Student: A tryptophan lies on a strand at our site on DsrE, a putative sulfurtransferase from Pseudoalteromonas, and a helix forms the site's other side.

The target's sequence is: MANIIISYHASVTAHDSLQHLLRFTKSALALGHTVSGVFLYQDAVFHASNHFSLPSDELQVTDIWQSLADLGIKLTLCVTAAEKRGLDITSCEPFEVAGLAEFAMDASKADKWVQIK

The starting minibinder, 82 residues long, is: SKEEAEKRAAEEEVAEMLIEAVIKLIDLMEAGKSKKQIMRIANKIKRKAAKYARKKGVSISEAAREFYSLVETNFEEVKASQ

The predicted pose of the binder on its target:
């Protein structure tokens, strides 16, 4: 049993990578590990924007993030990456804004830091 | 159908085998194992998972692609931090 923290780097259009994140998380939980958080870094910060409109037969990005939040997984986004990209972070639920120092502290408490790009 | 449910369960088991392997391989990466050593172990584990997938009549290709992506990505990041 390991406590896992994830940093996620893939853009909002990288649907295969988001499916990969979901499958990784489900498999880790099924194996008896815990996932304490997912931290959005680089272009992935745009996942916190709720401006997407997808056809109903495609991957619903927002629903995936909400399902992770419903499992108790802490969702955060890098404040610096968001500011550099001009992302409006005044309303980013279910994500919370965090700094690199805060993530580093959370990662130091975890057994494993896994990066998904 | 019942057959489809059995195939999904086998696919999930293959994914679990490979994800557990990634978690352990990260320990070896952090311990300073070379990329060659990591890939040798990864290939051995993937072959074991492929044998199981073949026995169950399911494809491993997507799970294997994801597995190697995780191994490569995390090796590069661990190496960069050392």

How do we judge a substitution?

Tutor: Each variant is compared with the template, the best design so far. Every structure and every verdict on binding comes from computation, not measurement.

Student: On binder helix 3, Leu70 rests against target His20, Phe24 and Ile116, and Glu77 against target Gln115. Would L70G/E77Y be a gain or a loss for binding?

Tutor: A large predicted loss. The binder no longer has a reliable position on the target. Glycine probably strips away hydrophobic packing and loosens the helix, but the tyrosine may share the blame.

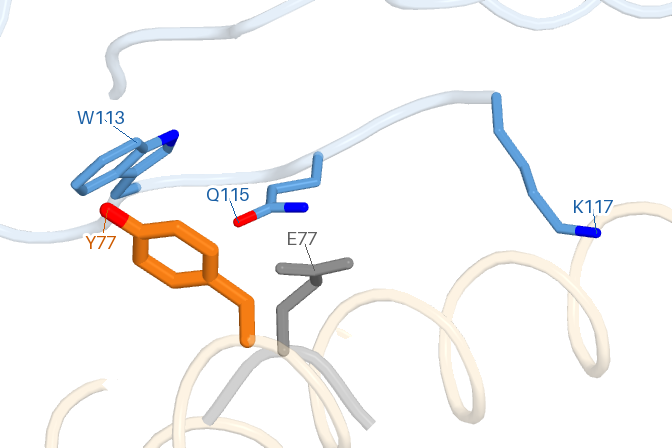
E77Y is shown near target Trp113, Gln115 and Lys117, with the old side chain gray, the new one orange and target residues blue. Here and below, any dashes link polar atoms that lie close in one sampled model; some don't hold up in repeat predictions, and the text doesn't count them.

Student: Glu20, on binder helix 1, hydrogen-bonds to His33 in a target loop. Is the E20A variant an upgrade or a downgrade?

Tutor: A predicted downgrade, and its placement becomes uncertain. Alanine's methyl group cannot make that hydrogen bond, which may help locate helix 1.

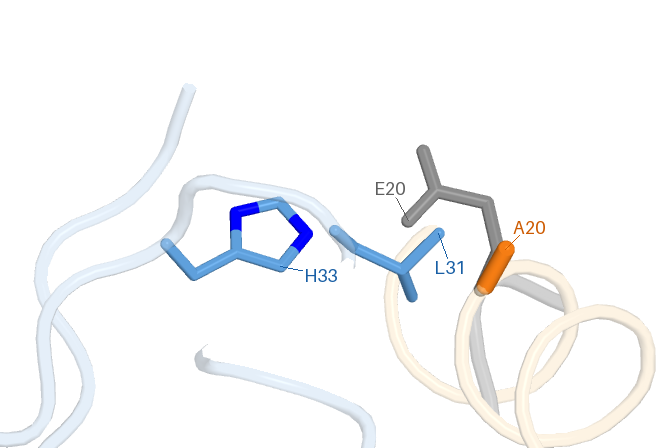
E20A is shown near target Leu31 and His33.

Student: Does E20F, putting a ring in place of that same partner of target His33, make the binder stickier?

Tutor: No, it is predicted to be less sticky, with no dependable docking. Small and large nonpolar residues both fall short, suggesting that the polar contact matters more than bulk.

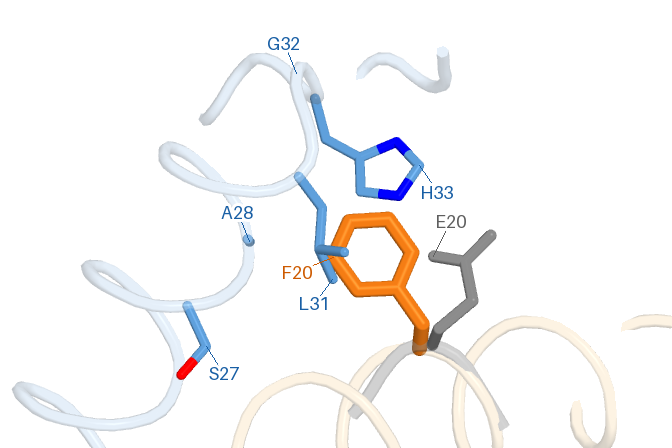
E20F is overlaid on the template's pose near target Ser27, Leu31 and His33.

Student: Back to binder Glu77, which leans on target Gln115. Would E77R be a gain or a loss?

Tutor: A large predicted gain, and this variant becomes the template. Arginine keeps the Gln115 contact, lies against target Trp113 and hydrogen-bonds to its backbone. The likely advantage is a long side chain that can donate a hydrogen bond to a strand carbonyl, which glutamate cannot do.

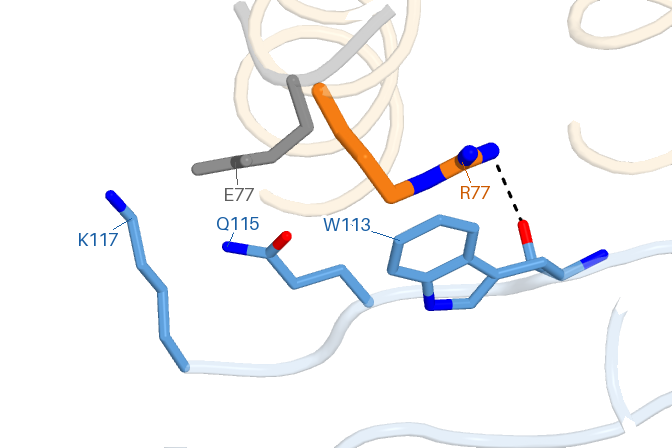
E77R is shown with target Trp113, Gln115 and Lys117.

Student: Binder Glu20 bonds to target His33, while Glu62 on binder helix 3 forms a salt bridge with target Arg23. Is E20Y/E62P an upgrade or a downgrade?

Tutor: A steep computed downgrade, leaving no trustworthy bound arrangement. Both carboxylates disappear, and proline may distort the helix, though the two effects cannot be separated.

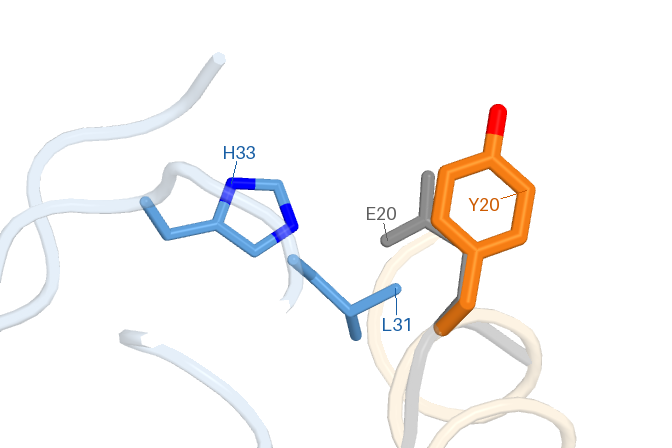
E20Y is overlaid on the template's pose beside target Leu31 and His33.

Student: Ile23, on binder helix 1, nestles among target Ile4, His33 and Lys112. Does I23A make the binder stickier?

Tutor: No, far less sticky in the prediction, and where it sits is unclear. Alanine is probably too short to fill the space between those strand and loop residues.

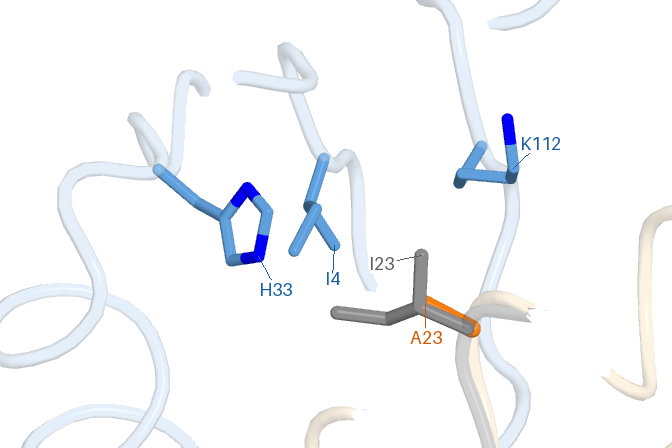
I23A is overlaid on the template's pose among target Ile4, His33 and Lys112.

Student: Glu66, on binder helix 3, touches target His20 and pairs with target Arg23. Would E66S be a gain or a loss?

Tutor: A large predicted loss. Serine still touches His20, but the salt bridge goes and the binder shifts. Its Ile19 leaves target Leu31, and its Leu70 leaves target His20 and Phe24. That wider loss of packing may matter more than the missing charge.

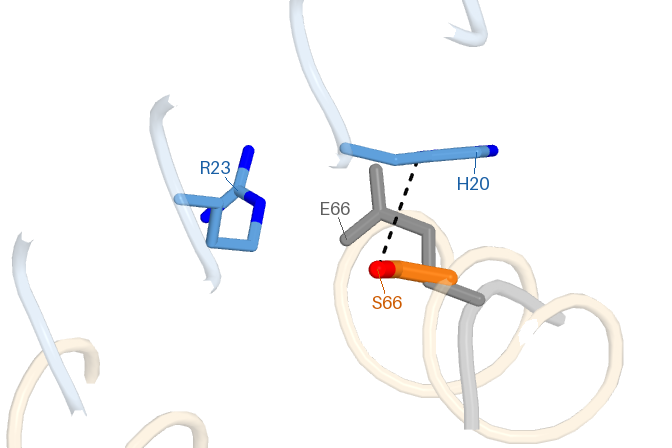
E66S is shown with target His20 and Arg23.

Student: On binder helix 1, Glu16 contacts target Ser27 and Leu31, and Ile19 contacts both of those plus target Phe24. Is E16K/I19T an upgrade or a downgrade?

Tutor: A predicted upgrade, so both substitutions join Arg77 in the template. The old contacts remain, while Lys16 adds target Ala30 and Thr19 adds target Ala28. The smaller threonine may let the helices fit more snugly, but neither substitution can take the credit alone.

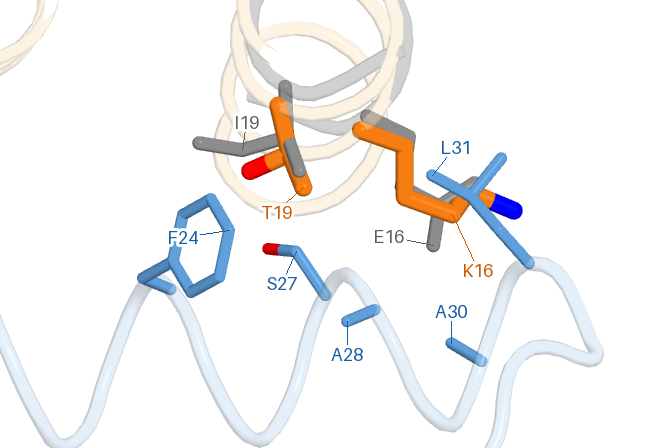
E16K/I19T is shown against target Phe24, Ser27, Ala28, Ala30 and Leu31.

Student: Ala15, on binder helix 1, only grazes target Ser27. Does A15L make the binder stickier?

Tutor: No, about equally sticky as modelled, so the template keeps alanine. Leucine reaches target Arg23, but a contact with a flexible, charged side chain at the rim may be worth little.

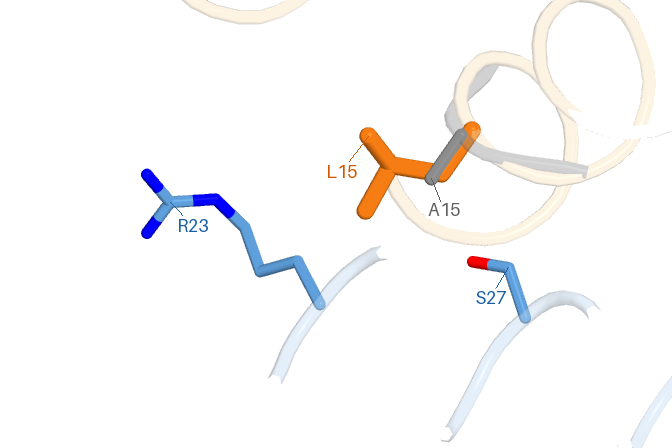
A15L is shown near target Arg23 and Ser27.

Student: Binder Ile23 sits against target Ile4, His33 and Lys112, and binder Asp27, a turn along, forms a salt bridge with that lysine. Would I23E/D27W be a gain or a loss?

Tutor: A heavy predicted loss, with no convincing placement. Putting a charge beside target Ile4 could be costly, as could trading the salt bridge for a bulky ring.

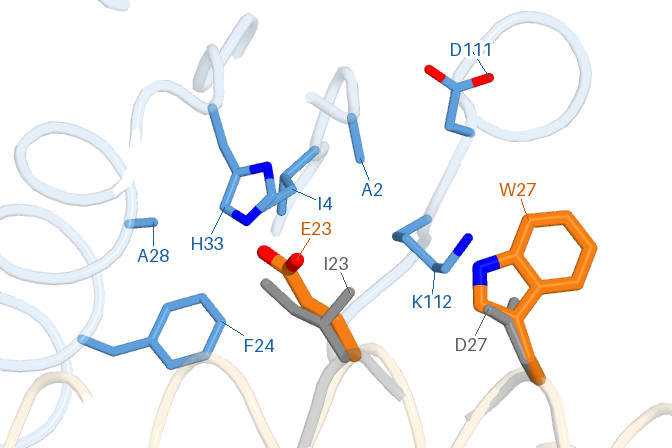
I23E/D27W is overlaid on the template's pose near target Ile4, Phe24, His33 and Lys112.

Student: Binder Lys16 lies along target Ser27, Ala30 and Leu31. Is K16I an upgrade or a downgrade?

Tutor: A severe predicted downgrade. Isoleucine makes no consistent target contact, and binder Glu20 loses its bond to target His33. Perhaps a side chain branched close to the backbone fits poorly where flexible lysine can adapt.

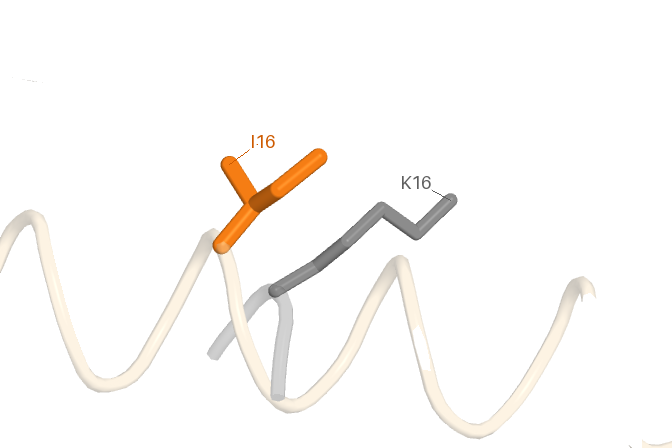
K16I is shown with the template laid onto the variant's pose and no target residue close enough to draw.

Student: Binder Thr19 touches target Phe24, Ser27, Ala28 and Leu31, and its neighbor Glu20 bonds to target His33. Does T19I/E20I make the binder stickier?

Tutor: No, it is expected to be less sticky. Ile19 keeps all those contacts except Ala28, Ile20 meets Leu31 instead of bonding to His33, and binder Ile23 slips off target Ile4. This fits the earlier losses at binder position 20, although reverting position 19 may contribute.

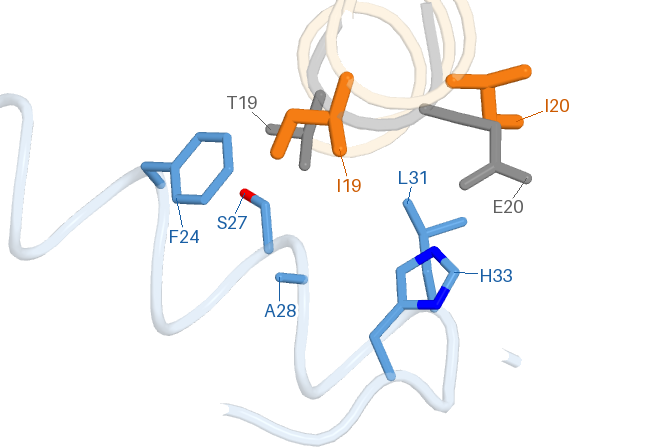
T19I/E20I is shown with target Phe24, Ser27, Ala28, Leu31 and His33.

Student: Asn74, on binder helix 3, touches target Val114 and Gln115 and hydrogen-bonds to the latter's backbone. Would N74V be a gain or a loss?

Tutor: A large computed loss. The binder moves and Val74 meets target Ala101, while binder Leu70 and Thr73 lose target Ile116 and Gln115, respectively. Valine's side chain cannot hydrogen-bond, so the asparagine probably keeps helix 3 aligned with the strand.

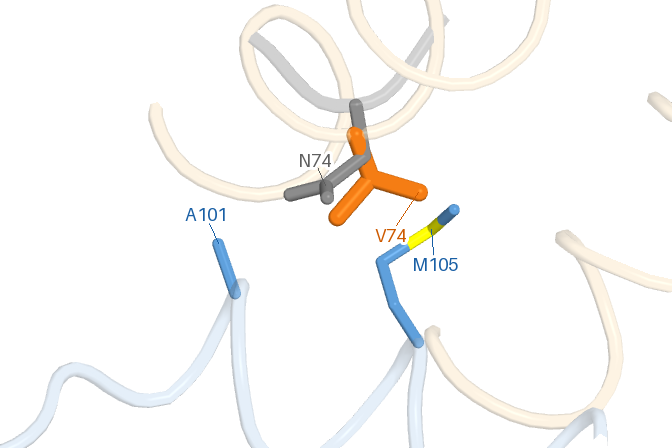
N74V is shown near target Ala101 and Met105, with the template laid onto the variant's pose.

Student: Consider binder Lys16 again, against target Ser27, Ala30 and Leu31. Is K16A an upgrade or a downgrade?

Tutor: Neither; the prediction is a sideways move, and lysine stays. Alanine touches only Leu31, but target Ser27 gains hydrogen bonds with binder Thr19 and the backbone of binder Ala15. These may offset the lost packing, and a positive charge here seems unnecessary.

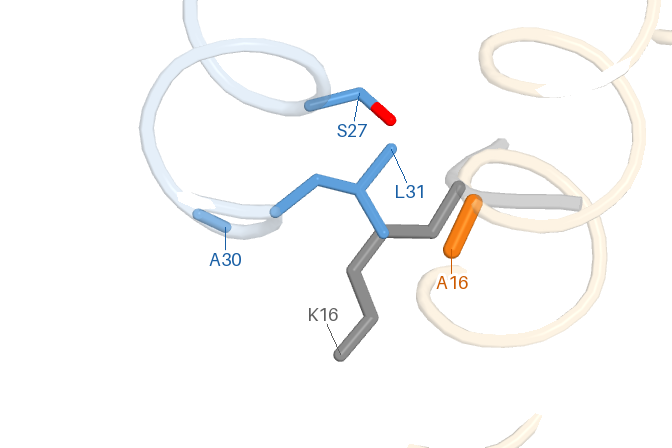
K16A is shown with target Ser27, Ala30 and Leu31.

Student: Binder Glu66 still contacts target His20 and bridges to target Arg23. Does E66P make the binder stickier?

Tutor: No, about equally sticky by prediction, and the template is unchanged. Proline keeps the His20 contact without the salt bridge, so that bridge looks dispensable. The contacts do not explain why a residue that usually disrupts helices fares better than serine, though that substitution belongs to an earlier template.

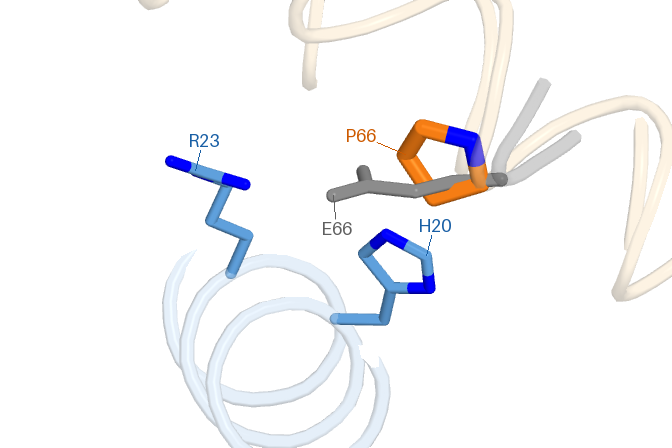
E66P is shown with target His20 and Arg23.

Student: Would I23M, at the binder isoleucine that meets target Ile4, His33 and Lys112, be a gain or a loss?

Tutor: A large predicted loss, without a well-defined complex. Methionine is also hydrophobic, but longer and more flexible. Taken with the alanine result, this suggests that the spot needs isoleucine's compact, branched shape.

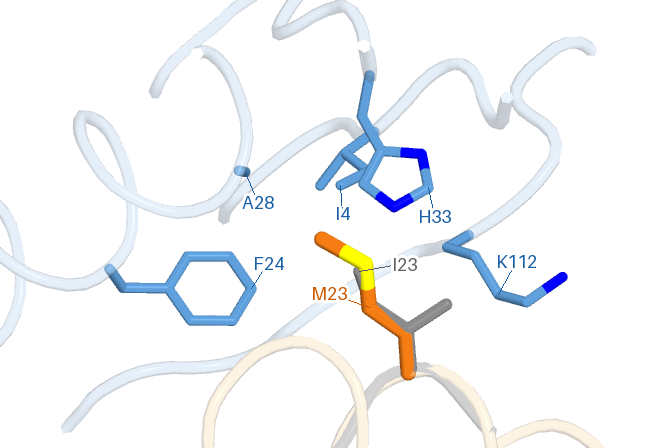
I23M is overlaid on the template's pose among target Ile4, Phe24, Ala28, His33 and Lys112.

Student: E66H replaces the binder glutamate that touches target His20 and pairs with target Arg23. Is it an upgrade or a downgrade?

Tutor: Neither; it is modelled as a sideways move and is not carried forward. Histidine touches and hydrogen-bonds to His20, while binder Arg65 gains a salt bridge with target Asp16. These plausibly make up for the lost pairing with Arg23.

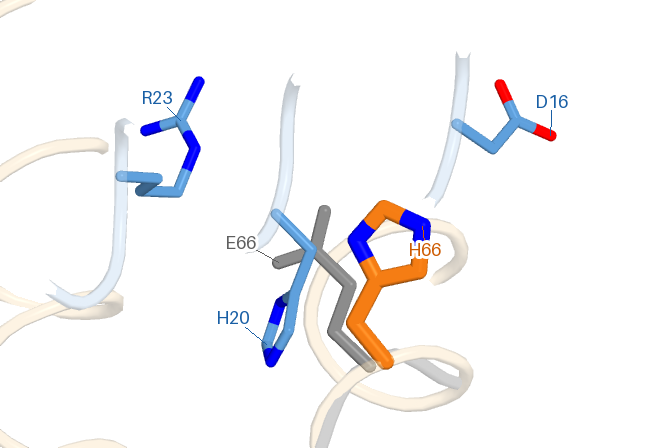
E66H is shown with target Asp16, His20 and Arg23.

Student: Which design is best overall?

Tutor: The one carrying E16K/I19T/E77R. Its predicted binding is far better than the starting design's, and its interface is modelled with confidence.

Its sequence is: SKEEAEKRAAEEEVAKMLTEAVIKLIDLMEAGKSKKQIMRIANKIKRKAAKYARKKGVSISEAAREFYSLVETNFERVKASQ

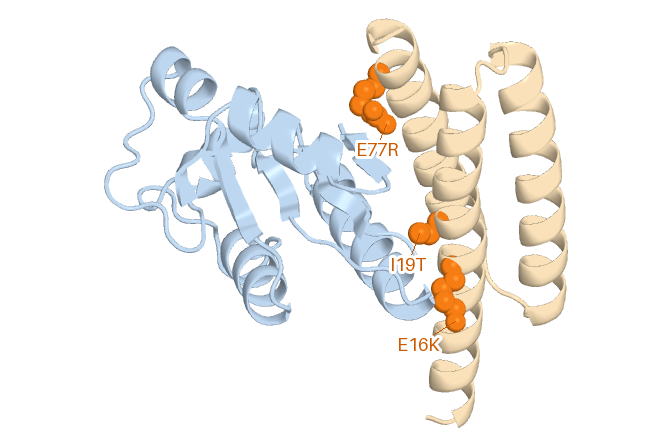
The whole final complex is shown with the target pale blue, the binder pale orange and the side chains that differ from the start as orange spheres.

Student: So what does this target want from a binder?

Tutor: The predictions favor side chains on binder helix 3 that hydrogen-bond to the target strand's backbone: Arg77 to Trp113, the clearest single improvement, and Asn74 to Gln115. Nearby, binder Leu70 supplies hydrophobic packing against target Phe24 and Ile116.

On binder helix 1, they favor Ile23 fitted among target Ile4, His33 and Lys112, Glu20 as a polar partner for that histidine, and Thr19 with lysine or alanine at position 16 against the target helix. Binder Asp27 and Glu62 pair with target Lys112 and Arg23, though no variant isolates their worth, or that of Leu70. Binder position 15 tolerates leucine, and position 66 tolerates proline or histidine.

The predictions argue against reshaping binder Ile23, replacing Glu20 or Asn74 with nonpolar residues, and placing isoleucine at 16 or serine at 66. At this site they reward a close fit and well-placed hydrogen bonds over added hydrophobic bulk.